Q: An arginine in one of the target's loops lies among a tyrosine, a valine and an aspartate of the starting binder. What are the two proteins?

The target is a PadR family transcriptional regulator from Pseudomonadota: MKMSQSGLLVLKVFLEHASAPIYGYTLMQAAGISSGTLYPLLARFEAEGLLTSAWETSDPAKAGRPRRRLYRMTAHGTRVATEVLSQLRGGVLV

The starting binder is a nanobody (VHH): DVQLVESGGGLVQAGGSLGLSCAASGTISNILGMGWYRQAPGKQREMVATSIIFGITKYADSAKGRFTISRDNAKNTVYLQMNSLKPEDTAVYYCNYVLLVGAFSLRDYWGQGTQVTVSS

Backbone model:
């Protein structure tokens, strides 16, 4: 699998945050990348089965704030990310 | 079940400072975010500041450089320090906790609100 530096940073954020879902804004800030870089990566990772995403579900009358897109790493994504990052110890390939 | 209690609102002169707090009680787990929102008369509720995982914060443009959100996990309390207050900051301020209750299902909890009034 060919992986950019930004892709590795995103996978690392997911691995550090266990199994909890993450907002796109959180991913941008934690990985230190722009939205223009992030969202194509998220789309690719989801297409490859590494992530799933959905709009948050909540009682709209009680939420009182805009709905946001949440992203989760799949079990397959966890295995792939762990392998890729372990093979690149000490460096990141672009 | 989570209950939120806000305090610290009041009347202050323009240029002054005010600290808000929001204590949460009950069983609290799987928190995705905490924040402060405000609603002025005749306006929609707007985000002021949020604190999310990894210690990442987000501020409305109107609050940047003047307001600071912080958290005391031991007390289950979130704070909003407001400095250099302006009359346009006058509003009811609400704290918000967002908990994960399913794979993509969230539950919002809101405080009852505390009035902040900034006189010119």
């Amino acid at each position: 699998m060919k992986m950019s530096q930004s892709g590795l940073l995103v996978l690392k954020v997911f691995l550090e945050h266990a199994s909890a879902p993450i907002y796109g804004y959180t991913l941008m800030q934690a990985a230190g990348i722009s939205s223009g870089t992030l969202y194509p990566l998220l789309a690719r990772f989801e297409a490859e089965g590494l992530l799933t995403s959905a709009w948050e579900t909540s009682d709209p009358a009680k939420a009182g704030r805009p709905r946001r897109r949440l992203y989760r790493m799949t079990a397959h994504g966890t295995r792939v990310a762990t392998e890729v990052l372990s093979q690149l110890r000490g460096g990141v390939l672009v | 079940d989570v209950q939120l209690v806000e305090s610290g609102g009041g009347l202050v002169q323009a240029g002054g400072s005010l600290g808000l707090s929001c204590a949460a009680s009950g069983t609290i787990s799987n928190i995705l975010g905490m924040g402060w929102y405000r609603q002025a008369p005749g306006k929609q509720r707007e985000m002021v500041a949020t604190s999310i995982i990894f210690g990442i914060t987000k501020y409305a443009d109107s609050a940047k450089g003047r307001f600071t959100i912080s958290r005391d996990n031991a007390k289950n309390t979130v704070y909003l320090q407001m400095n250099s207050l302006k009359p346009e900051d006058t509003a009811v301020y609400y704290c918000n906790y967002v908990l994960l209750v399913g794979a993509f299902s969230l539950r919002d909890y809101w405080g009852q609100g505390t009035q902040v009034t900034v006189s010119s």

A: That arginine is R65, numbering sequentially along each chain rather than by an antibody scheme. The binder's CDR3 meets its loop and the nearby strands, while CDR2 rests against the target's H17, T26 and their neighbors. All structures and outcomes here come from computation, not experiment.

Q: What does D to L at position 108, in CDR3, do?

A: It is computed to be unfavorable. The binder's D108 touches the target's A63 and forms a salt bridge with R65. Leucine cannot pair with that charge, which may be why the candidate has no reliable predicted pose.

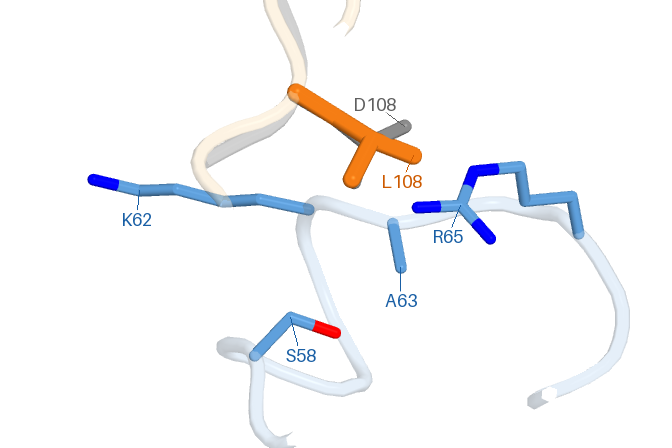
D to L at position 108 is overlaid on the earlier pose near the target's A63 and R65, with the old side chain gray, the new one orange and target residues blue. Here and below, any dashes link polar atoms that lie close in one sampled model; the description keeps to bonds found in a majority of the models.

Q: And F to G at position 54, in CDR2?

A: The computed effect is unfavorable. The binder's F54 lies against the target's V13, H17, T26 and A30. Glycine removes the whole side chain and probably loosens the loop, and the binder's placement becomes uncertain.

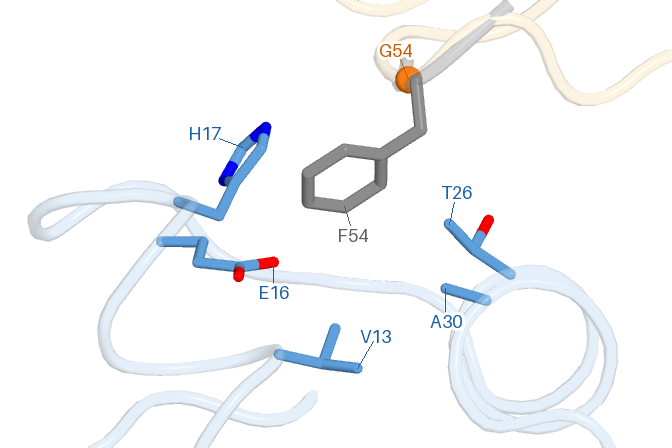
F to G at position 54 is overlaid on the earlier pose near the target's V13, H17, T26 and A30.

Q: What about F to W at position 54 with T to K at position 57?

A: This CDR2 pair is computed to be unfavorable. Tryptophan may crowd the patch that the binder's F54 covers, while lysine adds charge where threonine only grazes the target's Y25. No dependable pose emerges, and either substitution could be responsible.

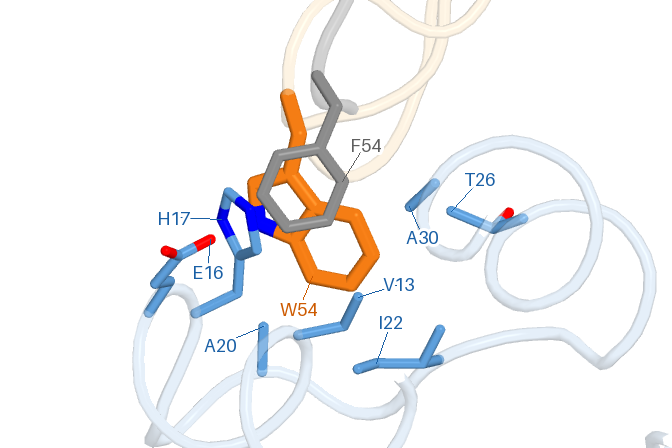
F to W at position 54 is shown with the target's V13, H17, T26 and A30.

Q: How does N to F at position 96, in CDR3, fare?

A: Unfavorably, by computation. The binder's N96 just brushes the target's R65. A bulky ring might disturb the arginine's surroundings, but without a trustworthy pose that remains an inference.

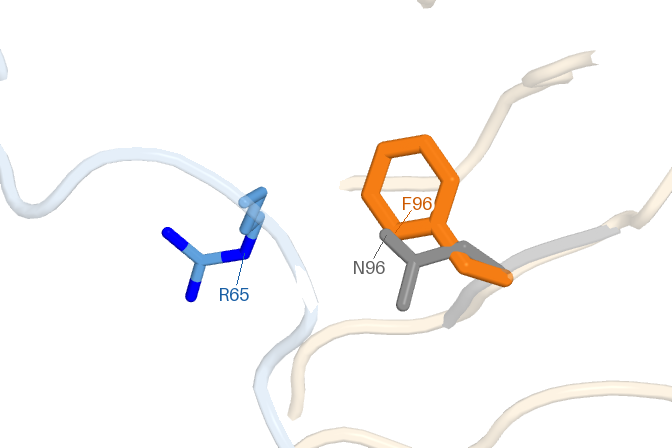
N to F at position 96 is overlaid on the earlier pose beside the target's R65.

Q: And L to I at position 100, also in CDR3?

A: That substitution is computed to be favorable, and the candidate becomes the running best. Both side chains rest on the target's P21, so the contacts do not explain the gain. Isoleucine branches nearer the backbone and may steady the loop.

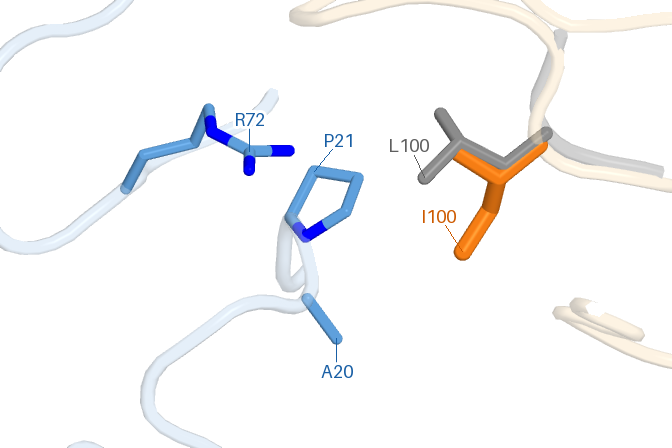
L to I at position 100 is shown with the target's A20, P21 and R72.

Q: What follows from I to L at position 52 with D to R at position 108?

A: Relative to the running best, the pair is computed to be strongly unfavorable. The binder's I52, in CDR2, touches the target's T26, and leucine changes its shape. Arginine at 108 replaces the salt bridge partner of the target's R65 with a like charge. Repulsion plausibly explains the unresolved pose, though neither substitution is isolated.

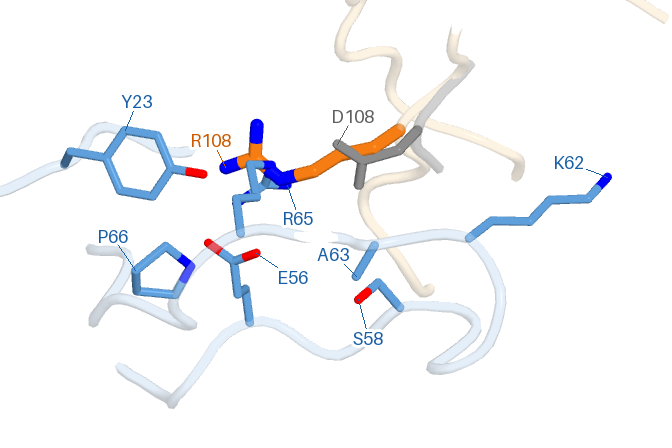
D to R at position 108 is overlaid on the earlier pose near the target's K62, A63 and R65.

Q: What about F to M at position 104 with D to T at position 108?

A: These CDR3 substitutions are computed to be highly unfavorable together. The binder's F104 spreads over the target's T52, S53, A54, L70 and R72. Methionine lacks its flat ring, and threonine lacks the charge that pairs with the target's R65. Either loss could leave the binder without a settled position.

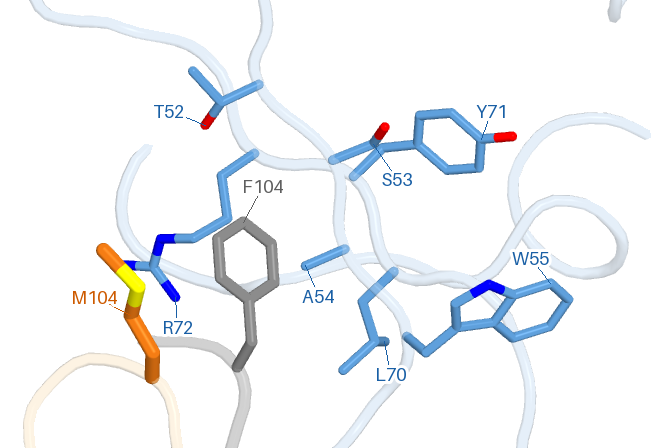
F to M at position 104 is overlaid on the earlier pose near the target's T52, S53, A54, L70 and R72.

Q: And F to A at position 54 with T to L at position 57?

A: The computed outcome is favorable, and both substitutions join the running best. Alanine keeps contact with the target's H17 but gives up V13 and T26, and leucine makes no lasting contact. The binder's I53 now meets the target's I22, its D108 reaches K62, and its Y37 shifts from R65 to G64, while some CDR3 hydrogen bonds to the target's T57 disappear. A smaller side chain may let the binder settle differently, but this candidate cannot divide the credit.

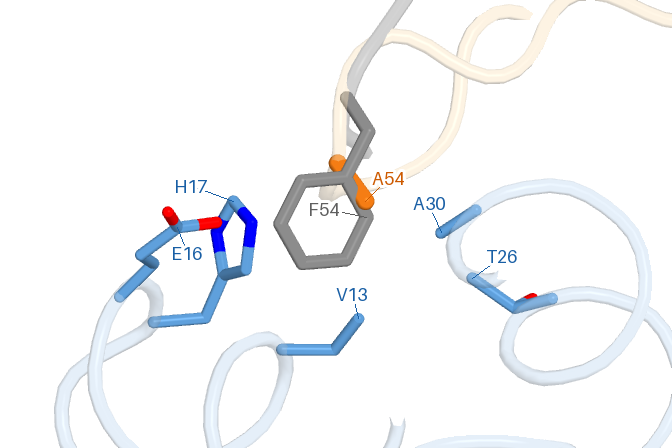
F to A at position 54 is shown with the target's V13, H17 and T26.

Q: What do F to Y at position 104 and L to S at position 106 do?

A: They are computed to be strongly unfavorable. Tyrosine keeps the ring's contacts and adds hydrogen bonds to the target's T52 and S53. Serine hydrogen-bonds to the target's E56 but loses leucine's contact with L70. Polar groups must shed water to bind, so the new bonds may not repay that cost and the lost nonpolar packing.

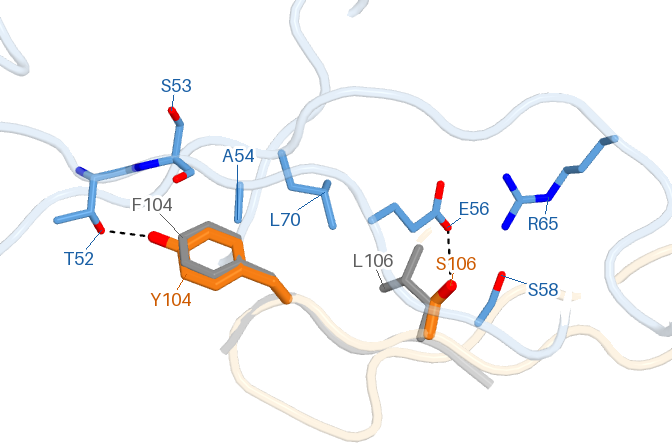
F to Y at position 104 and L to S at position 106 are shown with the target's T52, S53, E56 and L70.

Q: How about L to E at position 32 with L to W at position 106?

A: The pair is computed to be very unfavorable, with no credible pose. The binder's L32, in CDR1, leans on the target's Y23, and its L106 fits against E56 and L70. Glutamate puts charge into a nonpolar contact, and tryptophan may be too large.

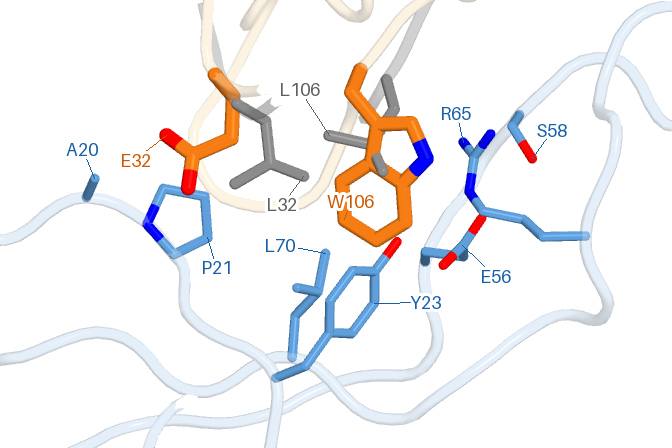
L to E at position 32 and L to W at position 106 are overlaid on the earlier pose near the target's Y23, E56 and L70.

Q: And I to D at position 53 with A to D at position 103?

A: The computed effect is markedly unfavorable. The binder's I53 touches the target's I22, a poor partner for a carboxylate. Its A103 hydrogen-bonds to the target's R72 through the backbone. An aspartate there might seem complementary, but the pair yields no reliable pose to show such an interaction.

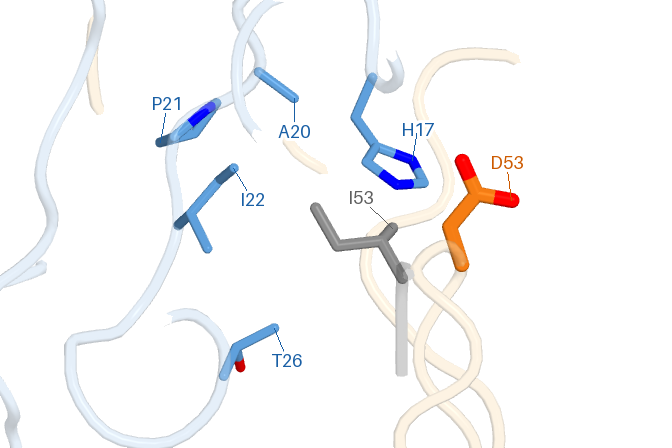
I to D at position 53 is overlaid on the earlier pose near the target's H17 and I22.

Q: What about K to R at position 58 with F to Y at position 104?

A: Together they are computed to be strongly unfavorable, leaving the placement uncertain. The binder's K58, in CDR2, touches the target's Y25 near the positive R68, and arginine keeps that like charge. Both candidates with tyrosine at 104 fare poorly, which casts suspicion on its hydroxyl, although each carries another substitution.

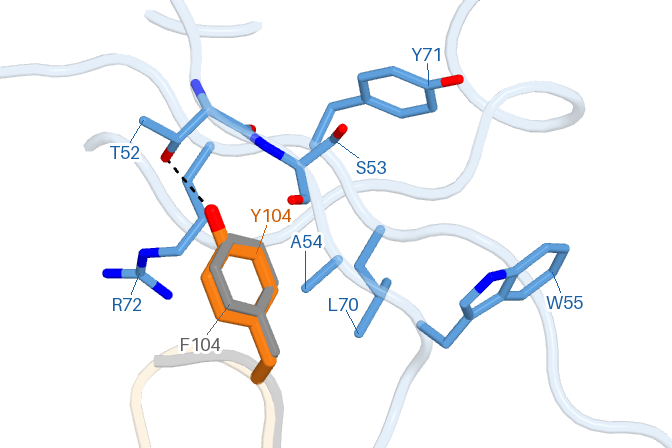
F to Y at position 104 is shown with the target's T52, S53, A54, L70 and R72.

Q: And I to G at position 56 with R to E at position 107?

A: This pair is computed to be favorable and carries forward into the running best. Glycine gives up isoleucine's contacts with the target's Q29 and A30, and neither residue at 107 steadily touches the target. The binder's I53 gains H17, while its I52 loses T26. These contacts offer no clear explanation. A more flexible CDR2 turn or less positive charge could contribute.

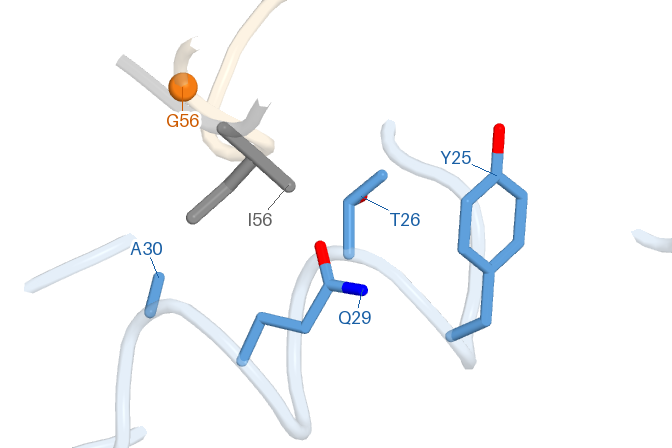
I to G at position 56 is shown with the target's Q29 and A30.

Q: What does I to W at position 53 do?

A: Alone, it is computed to be strongly unfavorable. The binder's I53 sits against the target's H17. The much larger indole probably does not fit there, and no convincing pose is found.

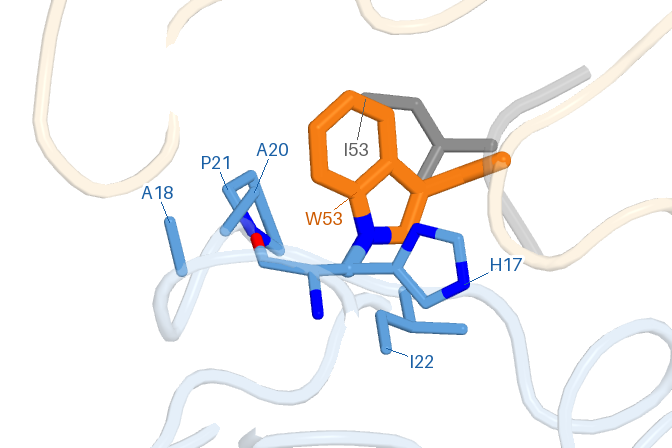
I to W at position 53 is shown with the target's H17, A20 and I22.

Q: And A to F at position 54?

A: Restoring phenylalanine is computed to be unfavorable. Alanine touches the target's H17 and I22, whereas the ring touches H17 and A20, and the binder's I53 loses its own contact with H17. This isolates a preference for alanine in the present background, perhaps because it lets CDR2 sit closer.

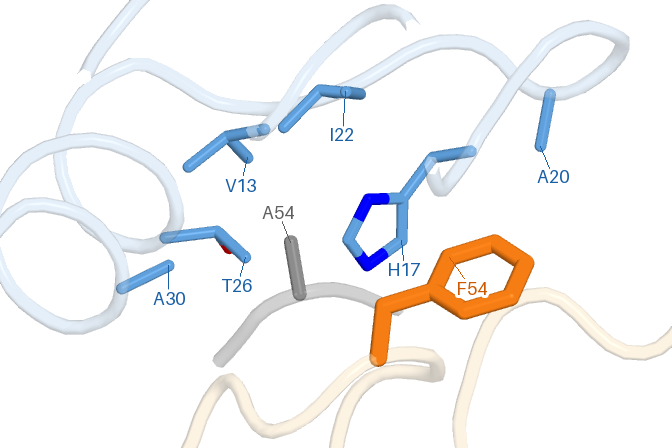
A to F at position 54 is shown with the target's H17, A20 and I22.

Q: What about A to D at position 54 with A to M at position 103?

A: The computed result is very unfavorable, with the pose undetermined. Aspartate brings charge to where alanine meets the target's H17 and I22. Methionine adds bulk beside the backbone hydrogen bond to the target's R72. Either could be the cause.

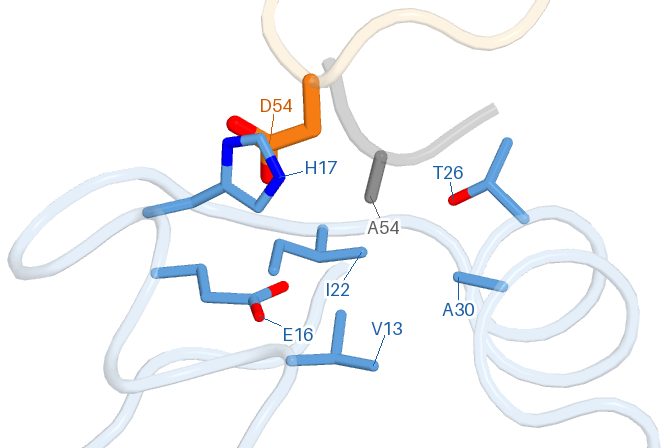
A to D at position 54 is overlaid on the earlier pose near the target's H17 and I22.

Q: Which design is best overall?

A: The one with A54, G56, L57, I100 and E107. It is computed to be far more favorable than the start, though its predicted interface is only moderately confident.

Its sequence is: DVQLVESGGGLVQAGGSLGLSCAASGTISNILGMGWYRQAPGKQREMVATSIIAGGLKYADSAKGRFTISRDNAKNTVYLQMNSLKPEDTAVYYCNYVLIVGAFSLEDYWGQGTQVTVSS

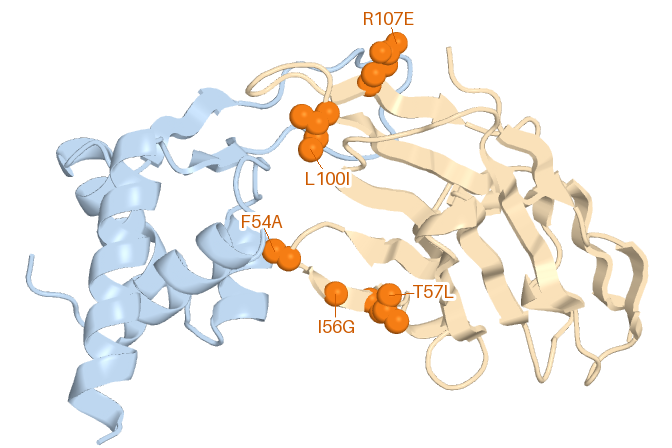
The final complex shows the target in pale blue and the binder in pale orange, with side chains that differ from the start as orange spheres.

Q: What does this target want from a binder?

A: The predictions favor a CDR3 with aspartate at 108 for the target's R65, isoleucine at 100 against P21, and phenylalanine at 104 and leucine at 106 over L70. The backbones of 104 and 106 hydrogen-bond to the target's T57, and that of A103 to R72. The binder's framework W110 meets the target's K62 and G64, and its L32 and I52 cover Y23. Against the target's H17, the predictions favor isoleucine at 53 and alanine at 54.

They disfavor losing the negative charge at 108, large rings at 53, 54 or 96, and glycine at 54. On evidence from paired substitutions only, they also disfavor charged or polar replacements at the nonpolar contacts, even when those add hydrogen bonds.